# Fitting a nanobody to a charged surface

A surface crowded with both acidic and basic side chains poses a chemical problem: a binder must replace the water it strips from them while keeping like charges apart. The target here, a phosphatidic acid phosphatase type 2/haloperoxidase domain-containing protein from Pseudomonadaceae, presents such a surface across several helices and loops. The binder is a 125-residue nanobody. All structures and outcomes below are computed rather than measured, so every effect on binding is a prediction.

Target sequence: MMNSTLLTAMTLAVTAGLVGCAGTPQMSWSRVGDSAQRAVVSPDVWAPVAGAAVIAAGNWDHKWQRSASDHDWLFGGDANQAADSMLNLATGLSVVSALVAAPKEADTEEKWSWRGRNLALLAADRYAVTGFVEEAKEWSGRERPDGIPDDSFPSKHTAVTAVHTSFTRRNLDYIDMDPTLRYTAKAGLYTLDGLTALARVEGDKHYPTDVLVGMAVGNFFANFTYNLFLEGPERDRYNLTVIPETGGGMSLRAAMLF

Starting nanobody: EVQLVESGGRLVRTGGSLRLSCAASGYHYANSSDGWFRQAPGKEREVVAAINSELGSTWYADSVKGRFTISRDNAKNTVYLQMNSLKPEDTAVYYCARLYGDQVLPGREWFFDYWGQGTQVTVSS

Predicted complex (target, then binder):
């Protein structure tokens, strides 16, 4: 079974390797910093954070969560099932888009290498975001609207959905398509993020701030790794071999074994 | 496959004007943004201006704002840099570059996928 090797690749591509650049001999510290800055200034990262801050400052979290749940704003009794279905849809869209997209100048071998990196980074981001959110839930200790302790802030569903929709939005720029269709599809992917967030709030699983911060976290991880590993002519210089280190650490020197 | 060819670089006097062209061949349906970079002798390459092909959004470095204008003719798959009020410090090799996506805010050169060969612009005092 290849599950542990995949987990290692996922973890290192996103979180551990980002700090040091030590495992990638061609990677510069300034490229890592610029990739992170470019991700943070993206509206899909800072706007949800700003929205969460406004809601927190206004003390509207509980009021809006109760309103959504009590009035069945959109999904009614099926809200949590709808959230799961939308996550599955986002997952499928990201995988399909990764298989269709490629740099247009690349030959067949380079296209499939790029697609393999795309899929590996998508999987690594999903794993890393899940781990990050689970740790953040323990730190925050926030009780869910349905009473479950230590499981509210931030939302995992919205974070994971955002990873998939962000990869899909980025992959659309590497697909030949009419510009109107491209931007309509991008708007639809943002709508999918918003509907997933609403379904979790309406379904008593999270407060509005939980889902907005979850969304920002997922978008940050996706944009950061996309900027760092999938863009520019130097993307092929990073031999993406992820190797577990003795002693429990990991290094990002990754060969992508798929 | 995609090739970028700059042209129009030459010697001009201070205060003069010059238009650079970047003709792209090959692919034109993917979402792209184009940038002009310059590199003076002994200096690092710097971004001068950028434009997105689908949105038309533009960005300019502070050192050229108000003097340079970037534009694009999508039918000709050509990006232009109109340079007015040229100064001796504008002397450099000018490169055009292209990246995928609609991000007009300039990144470092490592985010641009394609680069031209460069064209020399010299501004005499």
């Amino acid at each position: 079974m290849m599950n542990s090797t995949l987990l290692t690749a996922m973890t290192l591509a996103v979180t551990a390797g980002l700090v040091g650049c030590a495992g990638t001999p061609q990677m510069s510290w300034s490229r890592v910093g610029d990739s992170a800055q470019r991700a943070v200034v993206s509206p899909d990262v800072w706007a949800p954070v700003a929205g969460a801050a406004v809601i927190a400052a206004g003390n509207w979290d509980h009021k809006w969560q109760r309103s959504a749940s009590d009035h069945d704003w959109l999904f009614g009794g099926d809200a949590n099932q709808a959230a799961d279905s939308m996550l599955n849809l986002a997952t499928g869209l990201s995988v399909v888009s990764a298989l269709v997209a490629a740099p247009k100048e690349a030959d067949t071998e380079e296209k499939w290498s790029w697609r393999g990196r795309n899929l590996a980074l998508l999987a690594a981001d999903r794993y890393a975001v899940t781990g990050f959110v689970e740790e953040a839930k323990e730190w925050s200790g926030r009780e869910r609207p349905d009473g479950i302790p230590d499981d509210s802030f931030p939302s995992k569903h919205t974070a994971v959905t955002a990873v998939h929709t962000s990869f899909t939005r980025r992959n659309l720029d590497y697909i030949d398509m009419d510009p109107t269709l491209r931007y309509t599809a991008k708007a639809g992917l943002y709508t999918l993020d918003g509907l997933t967030a609403l379904a979790r709030v309406e379904g008593d699983k999270h407060y509005p701030t939980d889902v907005l911060v979850g969304m920002a976290v997922g978008n940050f991880f996706a944009n950061f790794t996309y900027n760092l590993f999938l863009e520019g002519p130097e993307r092929d210089r990073y031999n993406l071999t992820v190797i577990p280190e003795t002693g429990g650490g990991m290094s990002l020197r990754a060969a992508m074994l798929f | 496959e995609v090739q970028l060819v700059e042209s129009g670089g030459r010697l001009v006097r201070t205060g003069g004007s010059l238009r650079l062209s970047c003709a792209a061949s090959g692919y034109h349906y993917a979402n792209s943004s184009d940038g002009w970079f310059r590199q003076a002798p002994g200096k690092e390459r710097e971004v001068v201006a950028a434009i997105n092909s689908e949105l038309g959004s533009t960005w300019y470095a502070d050192s050229v704002k108000g003097r340079f204008t970037i534009s694009r003719d999508n039918a000709k798959n050509t990006v232009y840099l109109q340079m007015n009020s040229l100064k001796p410090e504008d002397t450099a090799v000018y490169y055009c570059a292209r990246l995928y996506g609609d991000q007009v805010l300039p990144g470092r050169e490592w985010f641009f996928d394609y680069w031209g060969q460069g064209t020399q612009v010299t501004v005499s005092s």

Numbering runs sequentially along each chain and follows no antibody convention. Each round alters the binding loops (CDR1, CDR2 or CDR3) of the parent, the best design so far, and is compared with it.

## CDR3 and neighboring CDR1

Round 1 makes Q103Y in CDR3. Its status: predicted affinity greatly improved over the parent. Binder Gln103 hydrogen-bonds to target Arg38, whereas the tyrosine has no lasting partner. Elsewhere, binder Pro106 settles against target Asp34, Gln37 and Arg38, and binder Asp102 loses both an unfavorable approach to target Asp173 and a salt bridge to target Lys186. The benefit may therefore come from a resettling of the loop. Q103Y is carried forward.

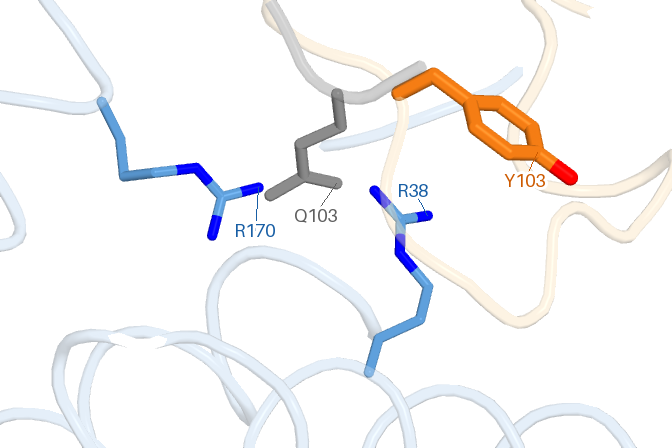
Q103Y beside target Arg38 and Arg170, with the old side chain gray, the new one orange and target residues blue. The close-ups each come from a single predicted structure, whose polar contacts are dashed; the text goes by what most predictions agree on, which may be fewer bonds.

Round 2 tries S33R in CDR1. Put simply, the nanobody is predicted to stick far less tightly. Binder Ser33 has no steady contact, and the arginine variant cannot be placed reliably on the target. A long, charged side chain may not fit here, though the contacts do not show why. The parent stands.

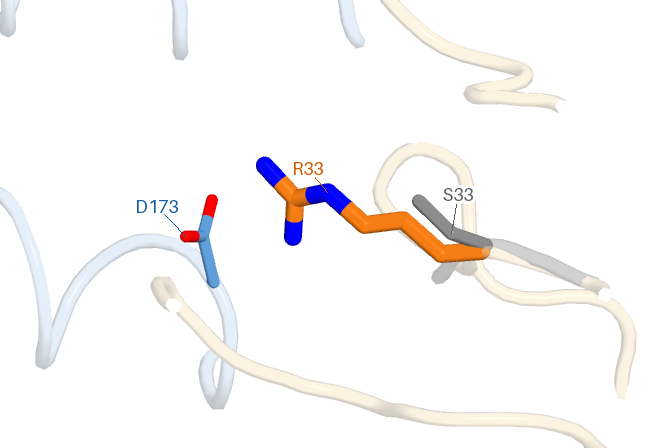
S33R laid onto the parent's pose, near target Asp173.

In round 3, the CDR3 mutation Y100L gives a much looser predicted grip. Binder Tyr100 rests against target Pro103 and Tyr174 and hydrogen-bonds to the backbone of target Lys104. With leucine, no convincing complex forms. Leucine is hydrophobic but has neither the flat ring nor the hydroxyl, and either loss could matter. Tyrosine stays.

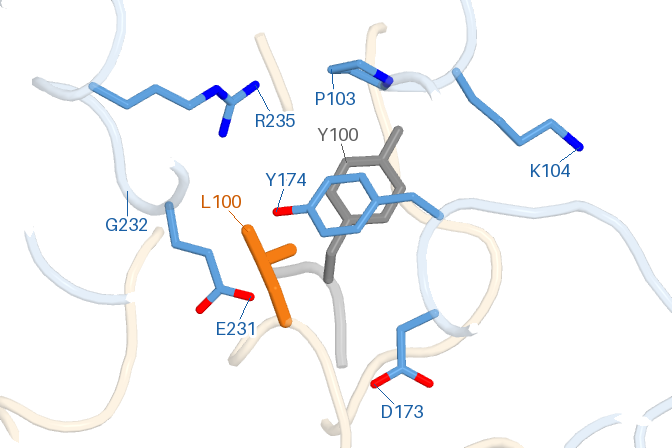
Y100L among target residues including Pro103, Lys104 and Tyr174.

Round 4 makes H28T in CDR1, and predicted affinity is diminished versus the parent. Binder His28 has no persistent partner, and threonine only grazes target Lys104 and Glu105. In CDR3, Leu105 gains contact with target Val41, but Pro106 leaves target Asp34, Gln37 and Arg38. That distant exchange may explain the cost, and the mutation is dropped.

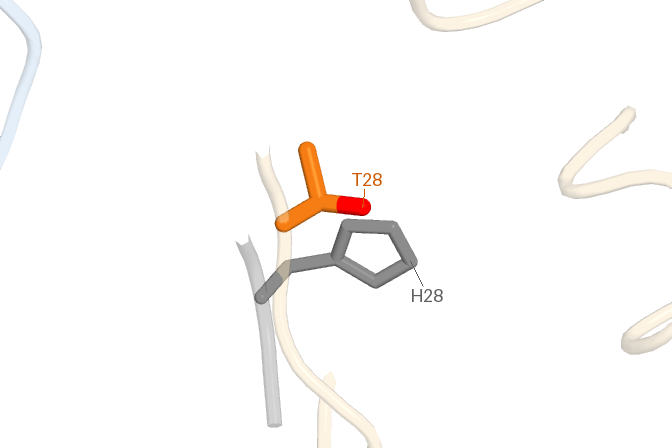
H28T, with the parent laid onto the variant's pose.

## CDR2 and the helix around target Tyr183

Round 5 introduces E54W, which is expected to make the binder stick much less tightly. Binder Glu54 lies against target Pro179 and Tyr183 and forms a salt bridge with target Arg182. The tryptophan variant has no dependable binding position, plausibly because it removes the complementary charge while adding bulk. Glutamate is kept.

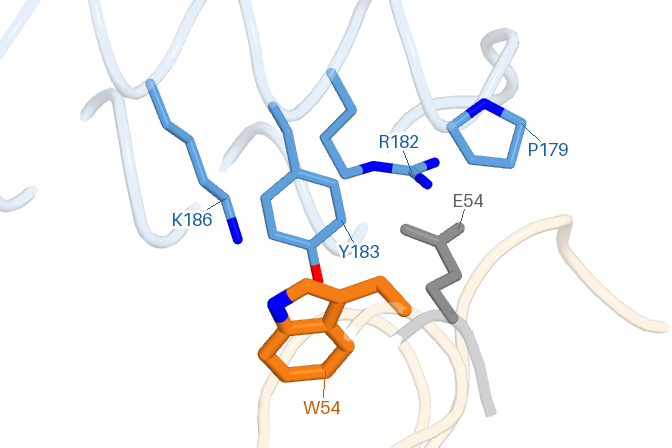
E54W laid onto the parent's pose, with target Pro179, Arg182, Tyr183 and Lys186.

Round 6 tests L55T, and the variant's modeled grip is far looser than before. Binder Leu55 packs against target Tyr183, a natural pairing of an aliphatic side chain with an aromatic ring. Threonine, shorter and more polar, probably cannot cover the ring as well, and the variant's placement is uncertain. The parent is unchanged.

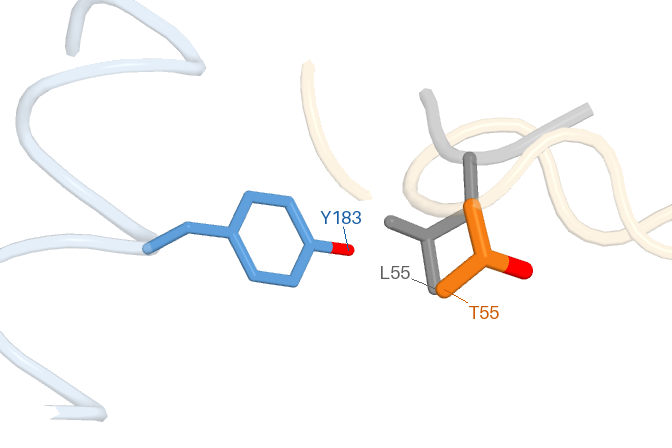
L55T laid onto the parent's pose, beside target Tyr183.

Round 7 tries L55W at the same position. Its status: predicted affinity sharply diminished. Tryptophan offers target Tyr183 more hydrophobic surface than leucine does, yet yields no well-defined complex. Together with the threonine result, this suggests that size and shape matter here as well as hydrophobicity. Leucine remains.

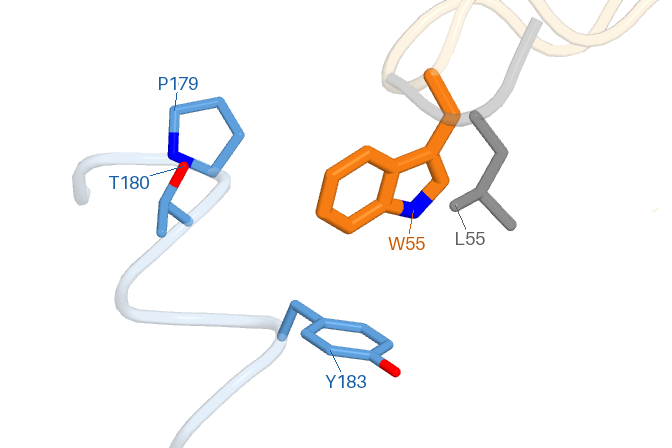
L55W with target Pro179, Thr180 and Tyr183.

## CDR1 and the base of CDR3

Round 8 makes Y29V in CDR1. Put simply, this binder is predicted to stick far less tightly. In the parent, Tyr29 only brushes target Asp176, Met177 and Arg182, yet the valine variant finds no reliable seat. Such light contacts do not explain so large an effect; the ring may help shape the loop. The mutation is discarded.

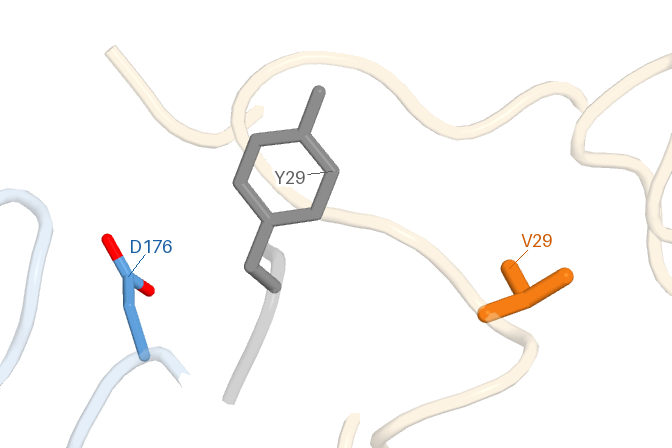
Y29V laid onto the parent's pose, near target Asp176.

In round 9, L99Q at the base of CDR3 gives a predicted grip tighter than before. Leucine and glutamine both make only glancing contact with target Arg38, but the backbone of binder Ala30 gains a hydrogen bond to target Asp176. A polar amide may suit the neighborhood of an arginine better than a hydrocarbon does, or the gain may come through CDR1. This variant becomes the parent.

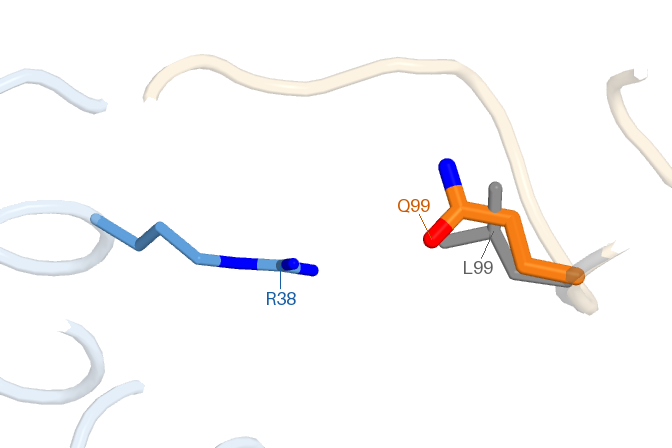
L99Q beside target Arg38.

Round 10 combines N31D in CDR1 with the reversion Q99L, and predicted affinity is greatly diminished. Binder Asn31 hydrogen-bonds to target Asp173 and Tyr183 and packs against target Arg182, while binder Gln99 skims target Arg38. The double variant has no trustworthy placement. Since earlier parents form a modeled complex with Leu99, suspicion falls mainly on N31D, which removes a hydrogen-bond donor and sets a negative charge beside target Asp173. Neither mutation is kept.

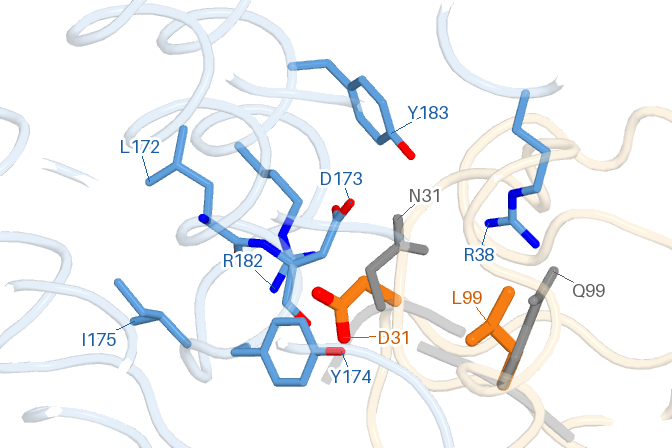
N31D and Q99L laid onto the parent's pose, with target residues including Arg38, Asp173, Arg182 and Tyr183.

Round 11 applies S33R to the parent that now carries Gln99, and the binder is expected to stick much less tightly. Binder Ser33 still lacks a regular partner, and arginine again leaves the complex unresolved. The same result in two backgrounds supports a local problem of size or charge. Serine stays.

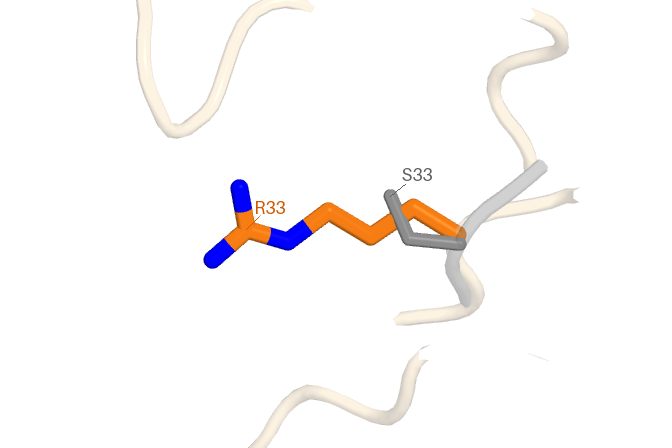
S33R laid onto the pose of the Gln99 parent.

## Aromatic and acidic side chains across the loops

Round 12 makes W110S in CDR3, and the computed grip is far looser. Binder Trp110 spreads across target Ser30, Arg31 and Asp34, and its backbone hydrogen-bonds to that arginine. Serine could in principle keep the backbone bond, but the variant has no clear binding position. The broad indole surface is probably what this helix needs, and it is retained.

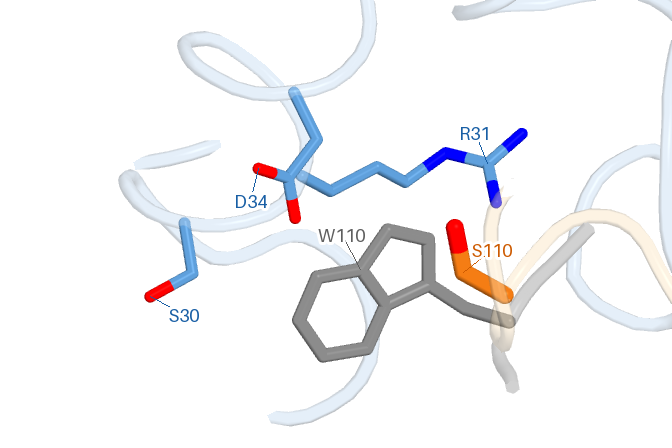
W110S laid onto the parent's pose, with target Ser30, Arg31 and Asp34.

Round 13 pairs E54D in CDR2 with F112E in CDR3. The pair's status: predicted affinity greatly diminished. In the parent, Glu54 forms its salt bridge with target Arg182, and binder Phe112 lightly touches target Pro233; the variant cannot be positioned with confidence. Aspartate may be too short for the bridge, or losing the phenyl ring may unsettle CDR3. The effects cannot be separated, and both mutations are dropped.

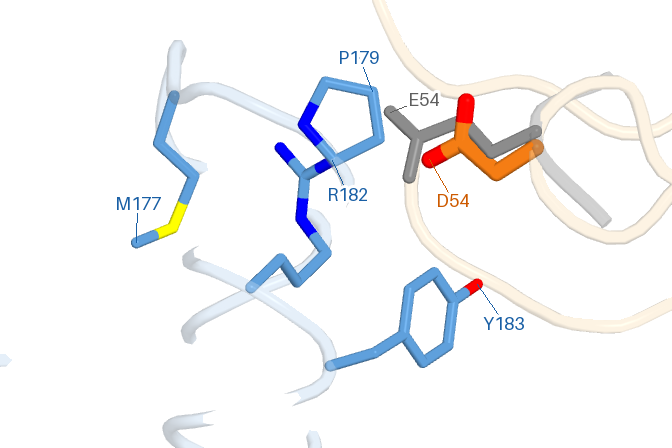
E54D laid onto the parent's pose, with target Met177, Pro179, Arg182 and Tyr183.

Round 14 tries Y29K in CDR1, which is predicted to make the nanobody stick far less tightly. Binder Tyr29 now packs against target Asp176. Lysine might seem a good partner for that acid, but no credible complex emerges. With valine also disfavored, the position appears to prefer an aromatic ring to either a small hydrophobic group or an opposite charge. The parent stands.

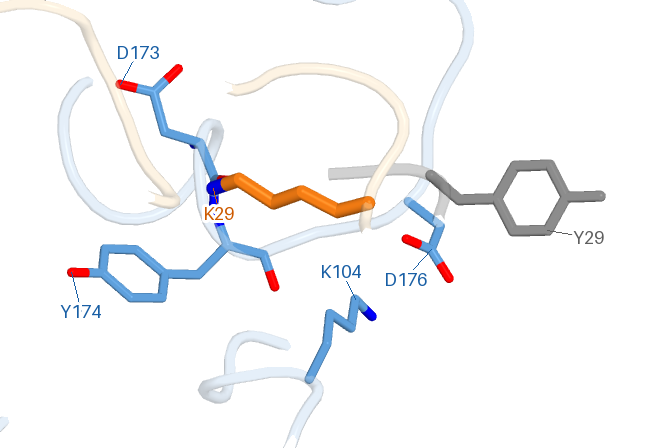
Y29K laid onto the parent's pose, with target Lys104, Asp173, Tyr174 and Asp176.

In round 15, D102L in CDR3 leaves the modeled grip much looser than before. Binder Asp102 hydrogen-bonds to target Tyr183, which a leucine side chain cannot do, and the variant's position is poorly defined. A polar group seems useful here, whether for that bond or for the loop's shape. Aspartate is kept.

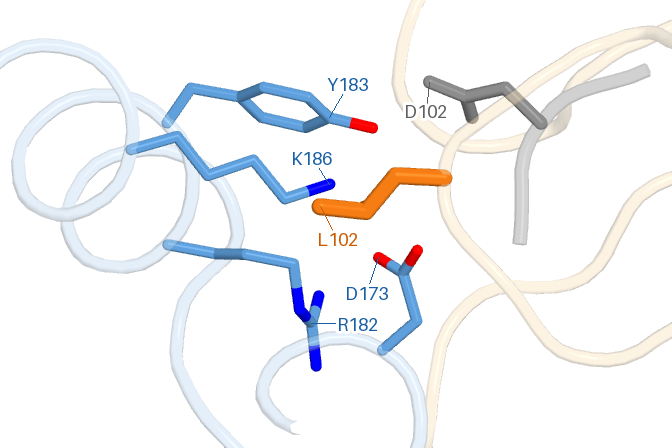
D102L laid onto the parent's pose, with target Asp173, Arg182, Tyr183 and Lys186.

## The stem and middle of CDR3

Round 16 combines D113Y and Y114R, and predicted affinity is improved over the parent. Binder Asp113 touches target Gly232 and forms a salt bridge with target Arg235, but lies close to the like-charged target Glu105. Tyrosine gives up the bridge, removes the repulsion and packs against target Glu105 and Gly232. Binder Arg114 keeps the old tyrosine's packing against target Glu105 without its hydrogen bond, and binder Tyr100 loses packing against target Lys104. A better charge balance may outweigh these losses, though neither mutation can be credited alone. Both are carried forward.

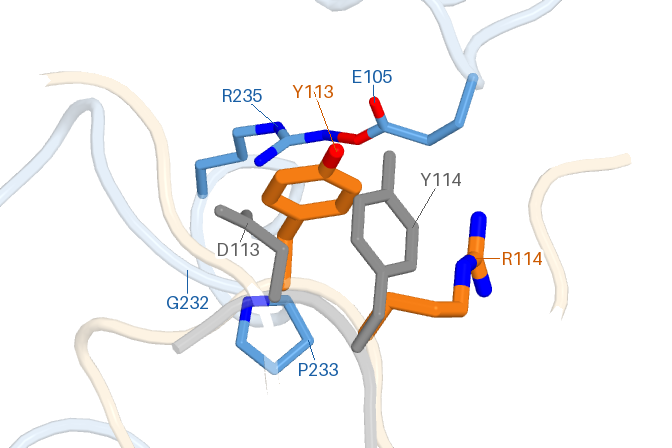
D113Y and Y114R with target Glu105, Gly232, Pro233 and Arg235.

Round 17 combines V104E and W110D. Put simply, the binder is expected to stick far less tightly. Binder Val104 meets target Val41, and binder Trp110 covers target Ser30, Arg31 and Asp34. With acids at both positions, no reliable complex forms. Lost hydrophobic packing and repulsion from target Asp34 are plausible causes. Round 12 suggests that losing the tryptophan could suffice, so the effect of V104E is unknown. Neither is kept.

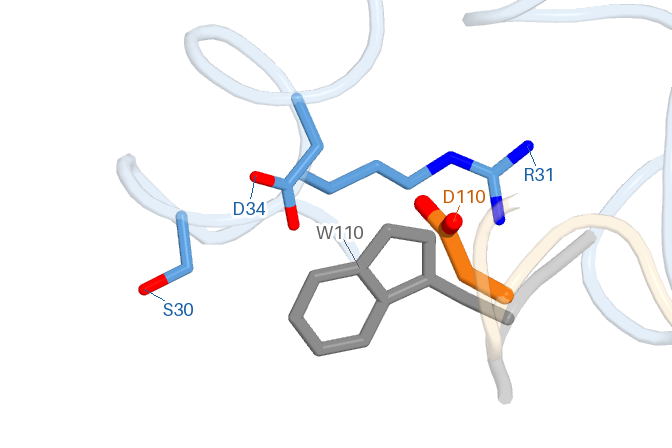
W110D laid onto the parent's pose, with target Ser30, Arg31 and Asp34.

## The whole interface

The best design of the series comes from round 16 and carries L99Q, Q103Y, D113Y and Y114R. It is predicted to bind far better than the start, and its interface is modeled with confidence.

Final nanobody: EVQLVESGGRLVRTGGSLRLSCAASGYHYANSSDGWFRQAPGKEREVVAAINSELGSTWYADSVKGRFTISRDNAKNTVYLQMNSLKPEDTAVYYCARQYGDYVLPGREWFFYRWGQGTQVTVSS

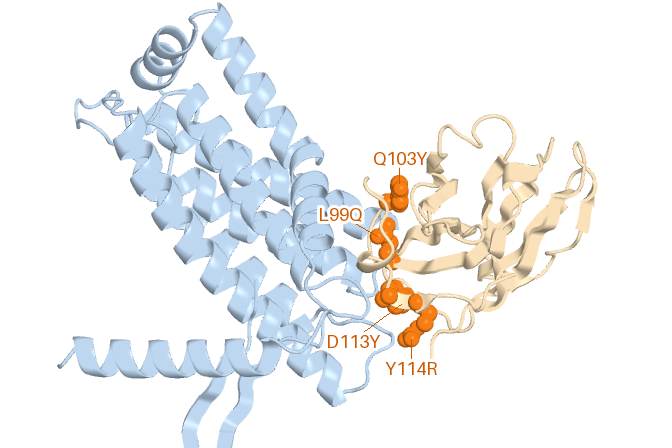
The final complex, with the target pale blue, the binder pale orange and side chains that differ from the start as orange spheres.

The predictions favor a binder that lays aromatic side chains across this charged surface. Binder Trp110 covers the helix at target Ser30, Arg31 and Asp34, with the untested binder Phe111 alongside. Binder Tyr100 supplies packing and hydrogen bonds along target Pro103 to Glu105, and binder Tyr29 rests on target Asp176 and Met177.

Between these rings, the favored polar groups match their neighbors: an amide at binder position 31 for target Asp173, a glutamate at 54 for target Arg182, and a glutamine at 99, which hydrogen-bonds to target Arg38 in the final model. Near target Glu105, binder Tyr113 and Arg114 are favored as a pair. Binder Leu55, Asp102 and Tyr103 are also preferred, although none makes a steady contact in the final model, and histidine is preferred to threonine at 28.

The predictions argue against trading the tested aromatic side chains at binder positions 29, 100 and 110 for nonaromatic ones, placing arginine at 33 or tryptophan at 54 or 55, and, more tentatively, setting new acids beside target Asp34 or Asp173.